Scientist: The target is a putative auto-transporter adhesin head GIN domain-containing protein from Sphingobacteriales: MRNFSLNSIAFLSAAVLLLSSCNGFDCINGSGNQVTESRDIGTFNQVETSGSLKIVLSQDSTSSIRILADDNIQKEIQTRLSGNTLKIDIEGNFCDAGPVTIYLGSKDYQKIESSGSVEVLSEGKLNLNELDLELHGSSKVMLDLNVKSLRTSSSGSSEIVLKGQAGIHDLDMTGSSSVEALDFVVGEYQINSTGASKSRINVLNSLEVNSRGASEVEYKGKPSKIEKDNSGASVVRSIN

The starting design is a 66-residue minibinder: MTKKEKEDKSWELIGEVYELYSDDKKIQELLEGYEEMLEAGNLTEENLDKMIKLLEFLIENKKKNQ

This is the structural model for those sequences.
């Protein structure tokens, strides 16, 4: 009899605790007071981000991280270094928060990986050897690049605007991405697409397109070699 | 520059990029394509300007990383 009563009390207590846990997931309101914090993490050449944020890339001789955000959100923005990779995560559940802008300076950028609603910009022209862009979710990229080799992978609804030049651009798109790159002069272009992507590009030497679905590639230039392996409603056309 | 002068500069820059990127197979293939286009002789002055600009960047990029 006593054991039965004790088990009944414990069960009721556990149910109350579960209800309390459900009520504990309130969102954090942003303060509206935007402040800049510097982070002294060290040298990096790769960036990995998640969340809802804007990243501004500058090419500088030294590494730097400056974060502009609501003062009560600053502590929820985690920055850490793993090898040469700067990892930026926003923890917490926010309602009505102000923007999060992260100003990065580095001598070199070799990889940028983003998840969520990330906006990536360059401040000025980036002069790079190799850059790998991995974009997941609803990324928005606006970069001014001189690069030997650019690889771009998009698995979501990305909007990509490029200017400058590349020796080689390898572009892999799944989903509904758009690329506006008429001011981005590329020697050799390879495009792999599975979805409803649109690309407007500028190519000098060769263009290879492998696509499935309803992708559209419009190209400027007179490449000596054009190869296409497409199915569905895909289109590759000159807009000279 | 005249079109002929741009073609001559392109050949000079290609030679320099060949030496600087001798161990880069993808750049070597790019240069082979440029040589074919120059030999064909049907490049516009605008496309020669773009080729020169890219070749000059490749040279600057390699020298800064040495």
């Amino acid at each position: 009899m006593r054991n039965f009563s004790l088990n009944s009390i414990a069960f009721l207590s556990a149910a109350v605790l579960l209800l309390s846990s459900c009520n504990g997931f309130d969102c954090i309101n942003g303060s509206g007071n935007q402040v800049t914090e510097s982070r002294d993490i060290g040298t990096f050449n790769q960036v990995e981000t998640s969340g809802s944020l804007k990243i501004v890339l500058s090419q500088d001789s030294t590494s730097s991280i400056r974060i502009l955000a609501d003062d009560n959100i600053q502590k929820e923005i985690q920055t850490r270094l793993s090898g040469n990779t700067l990892k930026i995560d926003i923890e917490g559940n926010f309602c009505d928060a102000g923007p999060v802008t992260i100003y990065l300076g580095s001598k070199d950028y070799q990889k940028i990986e983003s998840s969520g609603s990330v906006e990536v910009l360059s401040e000025g022209k980036l002069n790079l050897n190799e850059l790998d862009l991995e974009l997941h979710g609803s990324s928005k990229v606006m970069l001014d690049l001189n690069v030997k080799s650019l690889r771009t992978s998009s698995s979501g609804s990305s909007e990509i605007v490029l200017k400058g030049q590349a020796g080689i651009h390898d572009l892999d798109m799944t989903g509904s991405s758009s690329v506006e790159a008429l001011d981005f002069v590329v020697g050799e272009y390879q495009i792999n697409s599975t979805g409803a992507s649109k690309s407007r590009i500028n190519v000098l030497n060769s263009l290879e397109v492998n696509s499935r679905g309803a992708s559209e590639v419009e190209y400027k230039g007179k490449p000596s070699k054009i190869e296409k392996d497409n199915s569905g409603a895909s289109v590759v056309r000159s807009i000279n | 520059m005249t079109k002929k002068e741009k073609e001559d500069k392109s050949w000079e820059l290609i030679g320099e990029v060949y030496e600087l990127y001798s161990d880069d197979k993808k750049i070597q293939e790019l240069l082979e394509g440029y040589e074919e286009m120059l030999e064909a002789g049907n490049l516009t002055e605008e496309n020669l300007d773009k080729m020169i600009k890219l070749l000059e960047f490749l040279i600057e990029n390699k020298k800064k990383n040495q």

Where do they meet?

Colleague: Mainly along the binder's second and third helices, which lie across target strands and loops. The site includes the target's K148, Q165 to G167, V185, L204 and N205. All structures and binding effects here are computed rather than measured.

Scientist: Call the best design so far the parent. Does the swap K50E, in the binder's third helix, help, hurt or make no difference?

Colleague: It is predicted to be neutral, so the parent stays. Both side chains rest against the target's V185 and L204. Glutamate removes a like-charge pairing with the target's K220, but that brings no evident benefit.

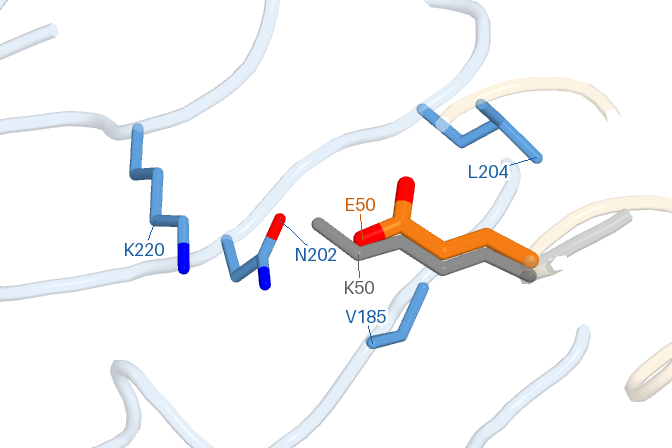
K50E near the target's V185, L204 and K220, with the old side chain gray, the new one orange and target residues blue. The close-ups each come from a single predicted structure, whose polar contacts are dashed; the text follows the consensus of the predictions, so the two can differ.

Scientist: Does M37Q, in the second helix, weaken the interaction?

Colleague: No, the predicted interaction tightens greatly, and this variant becomes the parent. Methionine only leans on the target's N205. Glutamine hydrogen-bonds to N205 and the backbone of L204, and touches S224. An amide probably suits this polar loop surface better.

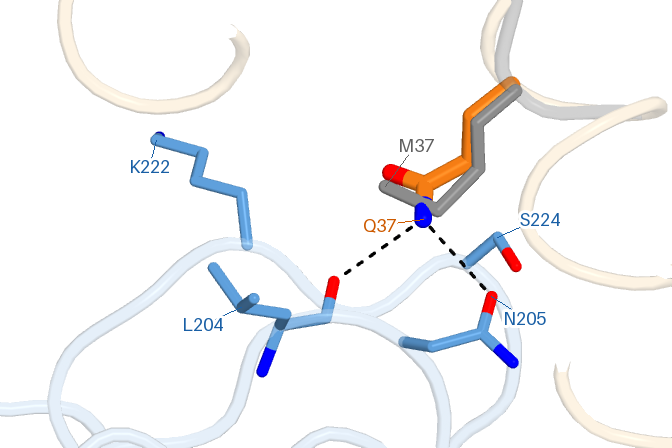
M37Q with the target's L204, N205, K222 and S224.

Scientist: Is G33I, also in the second helix, likely to gain or lose affinity?

Colleague: It is predicted to lose a great deal, so we drop it. Glycine only grazes the target's N205, and with isoleucine there is no reliable docked structure. A branched side chain may simply not fit where the helix passes the target.

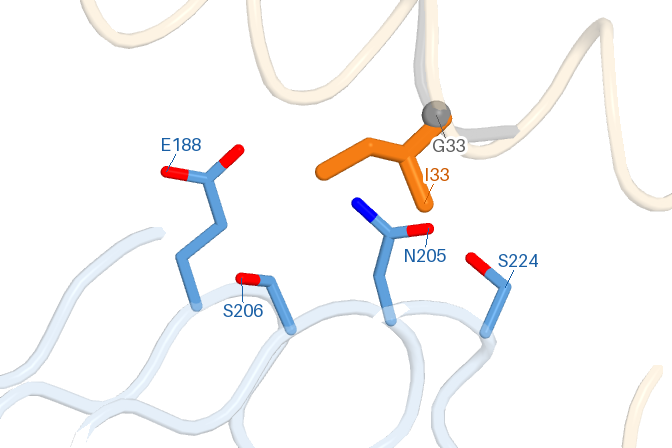
G33I laid onto the parent's pose, near the target's E188, N205 and S206.

Scientist: If the binder carried K50L, would binding get stronger?

Colleague: No, it is expected to weaken sharply, and the parent stands. Leucine looks a natural partner for the target's V185 and L204, which lysine lies against, yet the binder no longer settles convincingly. Since glutamate was tolerated, the position may need a flexible chain with a polar tip.

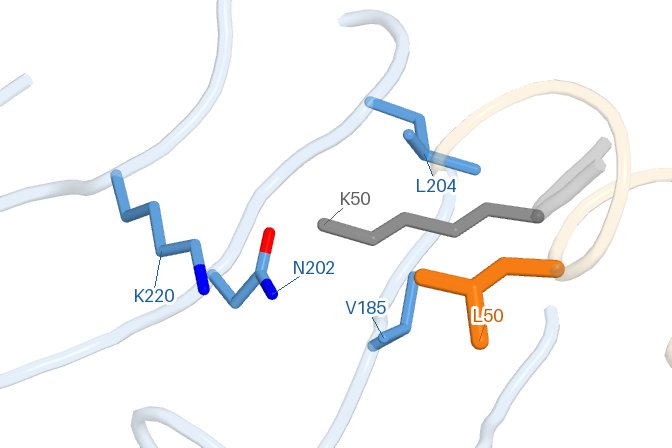
K50L beside the target's V185, N202, L204 and K220.

Scientist: How would you rate N61L, late in the third helix?

Colleague: Neutral in the prediction, so we keep asparagine. Leucine trades a hydrogen bond to the target's N129 for packing against L128 and N129, while the binder's F57 picks up the target's N127. The gains and loss may roughly cancel.

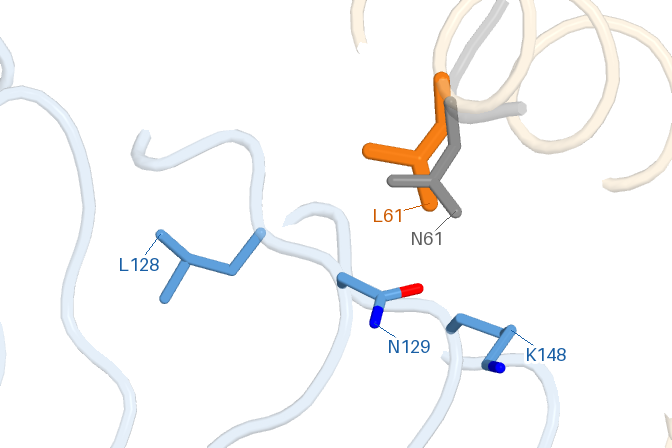
N61L with the target's L128, N129 and K148.

Scientist: Does K50R weaken the interaction?

Colleague: Yes, severely in the model, and lysine stays. Arginine keeps the target's V185 but lets go of L204, and the binder's Q37 loses its bond to N205. The binder's E46 gains a salt bridge to K220 and its N47 reaches L204, apparently without compensating. The broader head group may disturb the fit despite carrying the same charge.

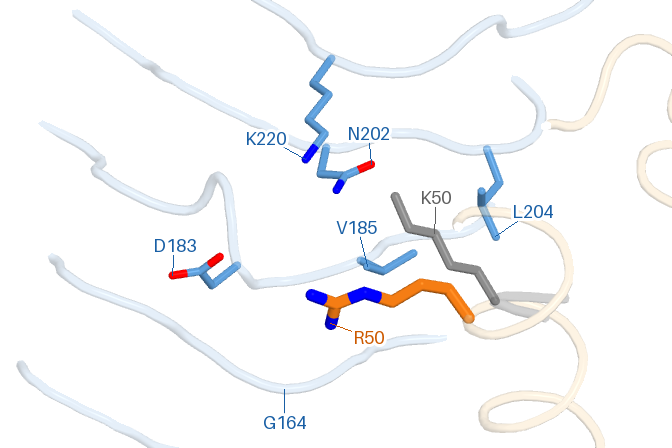
K50R among the target's D183, V185, L204 and K220.

Scientist: What about D24P, in the loop before the second helix: affinity gained or lost?

Colleague: A large loss is predicted, so it isn't kept. Aspartate forms a salt bridge with the target's K148, whereas the proline variant has no dependable placement. Proline both removes the charge and constrains the backbone, and either could be responsible.

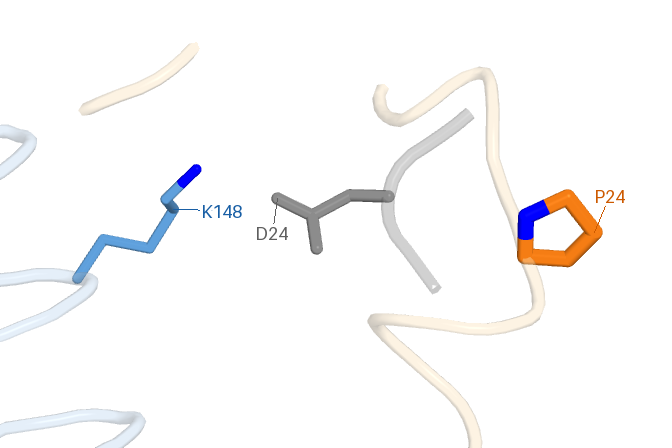
D24P laid onto the parent's pose, with the target's K148.

Scientist: Would L54E, in the third helix, make binding stronger?

Colleague: No, computed binding is far weaker, and the parent is unchanged. Leucine covers the target's Q165, A166 and G167, with its backbone hydrogen-bonded to Q165. Glutamate yields no trustworthy complex, plausibly because burying a charge against this uncharged stretch is costly.

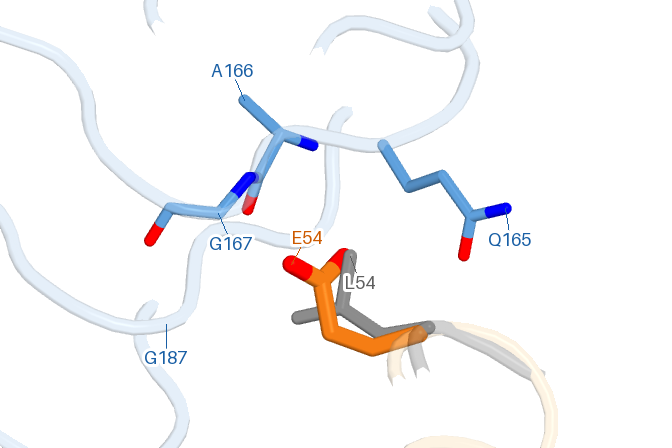
L54E laid onto the parent's pose, over the target's Q165, A166 and G167.

Scientist: And N61I: helpful, harmful or neutral?

Colleague: It is predicted to help, and joins Q37 in the new parent. Isoleucine replaces the hydrogen bond to the target's N129 with packing on L128 and N129, and the binder's F57 gains N127. Leucine made those same contacts, so they don't explain the difference. Side-chain shape might.

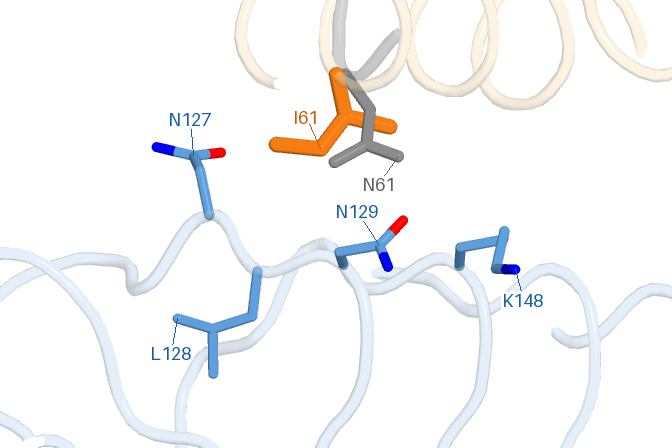
N61I with the target's N127, L128 and N129.

Scientist: Does I61F then weaken the interaction?

Colleague: No, the modelled interaction tightens, making this the parent. Phenylalanine keeps the target's N129 but leaves L128, and the binder shifts. Its E36 now hydrogen-bonds to the target's S224, while its Q37 gives up N205 and S224 to lie against L204 and bond to the backbone of K222. The binder's Y21 also leaves K148. The benefit may come from this reseating as much as from the ring itself.

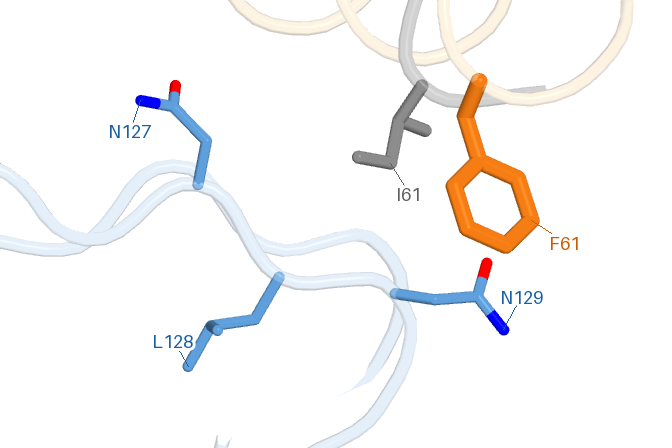
I61F with the target's N127, L128 and N129.

Scientist: Should D24A gain or lose affinity?

Colleague: It is expected to lose heavily, so aspartate remains. The salt bridge to the target's K148 goes, and no credible docking emerges. Alanine lacks proline's backbone constraint, which points to the missing carboxylate as the shared problem.

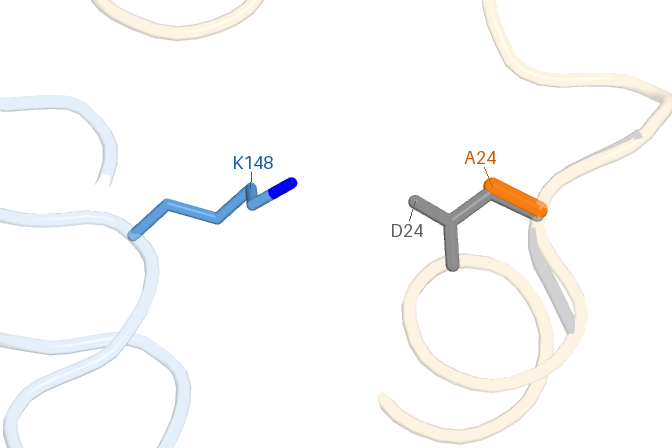
D24A laid onto the parent's pose, with the target's K148.

Scientist: If the binder carried L54Q, would it hold on more strongly?

Colleague: No, predicted binding weakens, and we keep leucine, which now sits on the target's V147 and A166. Glutamine leaves V147 and instead makes hydrogen bonds with Q165 and the backbone of A166. Elsewhere, the binder's Y21 and Q37 regain earlier contacts, while its L30 and E36 lose bonds to N205 and S224. Taken with the glutamate result, this suggests nonpolar packing is worth more here than polar bonds.

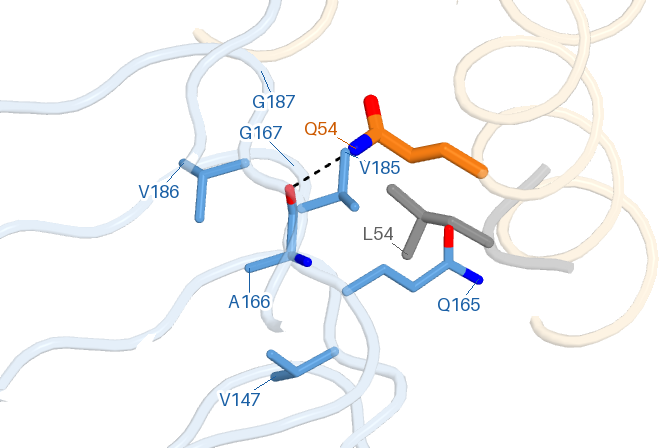
L54Q with the target's V147, Q165, A166 and G167.

Scientist: How do you rate K64R, near the binder's C-terminus?

Colleague: Neutral by prediction, and not adopted. Neither side chain touches the target consistently, so exchanging one positive residue for another probably changes little.

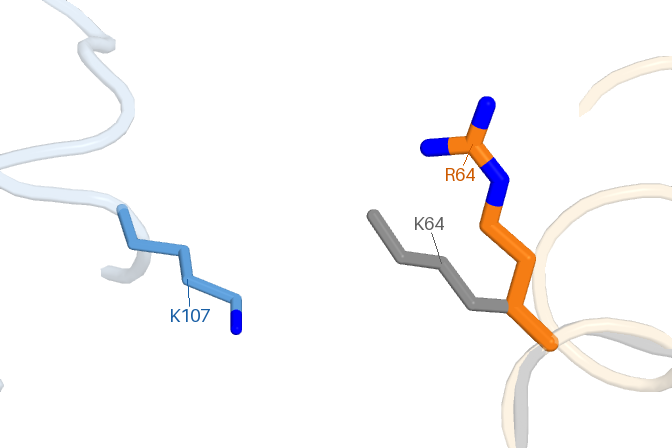
K64R with the target's K107.

Scientist: Does G33I weaken the interaction in the current parent?

Colleague: Yes, the predicted loss is again large, and glycine stays. It still just brushes the target's N205, and isoleucine again leaves the binder's placement uncertain. The shift evidently hasn't opened room there.

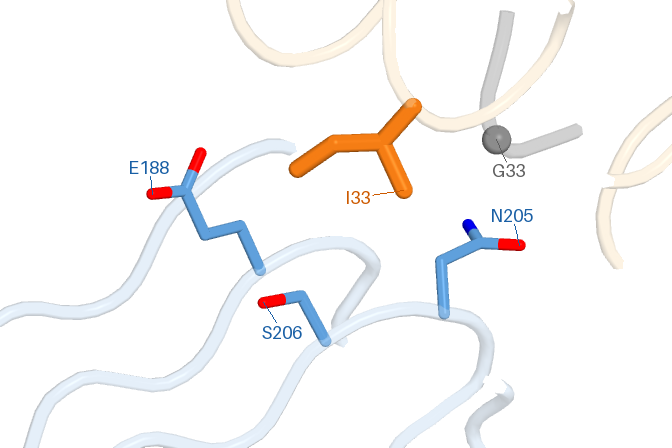
G33I near the target's E188, N205 and S206.

Scientist: Is I27L, early in the second helix, likely to gain or lose affinity?

Colleague: Likely to lose, by the prediction, so isoleucine is retained. Both touch the target's K148, but with leucine the binder moves. Its K26 gains a salt bridge to the target's D170, its Y21 regains K148 and its Q37 regains N205. However, E36 loses S224, and Q37 loses its packing on L204 and its bond to K222. Isoleucine's shape may help hold the more favorable seating.

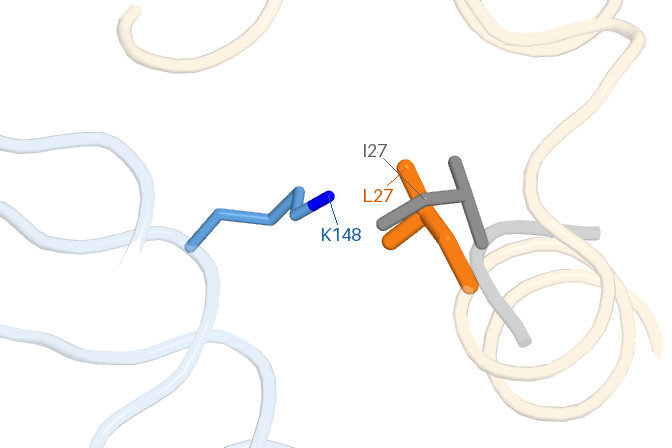
I27L against the target's K148.

Scientist: Which design comes out best overall?

Colleague: The one carrying M37Q and N61F. It has a confidently modelled interface and is predicted to bind far better than the start: MTKKEKEDKSWELIGEVYELYSDDKKIQELLEGYEEQLEAGNLTEENLDKMIKLLEFLIEFKKKNQ

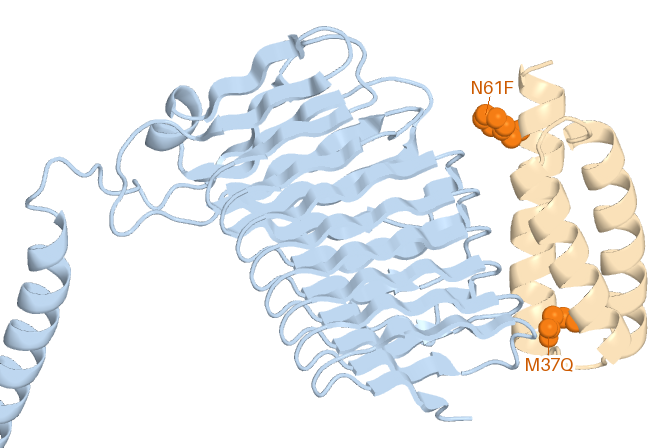
The final complex, with the target pale blue, the binder pale orange and the side chains that differ from the start as orange spheres.

Scientist: So what does this target want from a binder?

Colleague: The predictions favor aspartate at binder position 24 to pair with the target's K148, with I27 packing alongside. They favor glutamine at 37 to hydrogen-bond with the target's backbone at L204 and K222, leucine at 54 over V147 and A166, and phenylalanine at 61 against N129. The binder's L30, Y34 and F57 add packing, though no swap tests them.

They disfavor removing the charge at 24, adding bulk at G33, making 54 polar or charged, and putting leucine at 27. At 50, lysine lying along the target's V185 serves well and glutamate was tolerated in the starting design, but leucine and arginine are best avoided.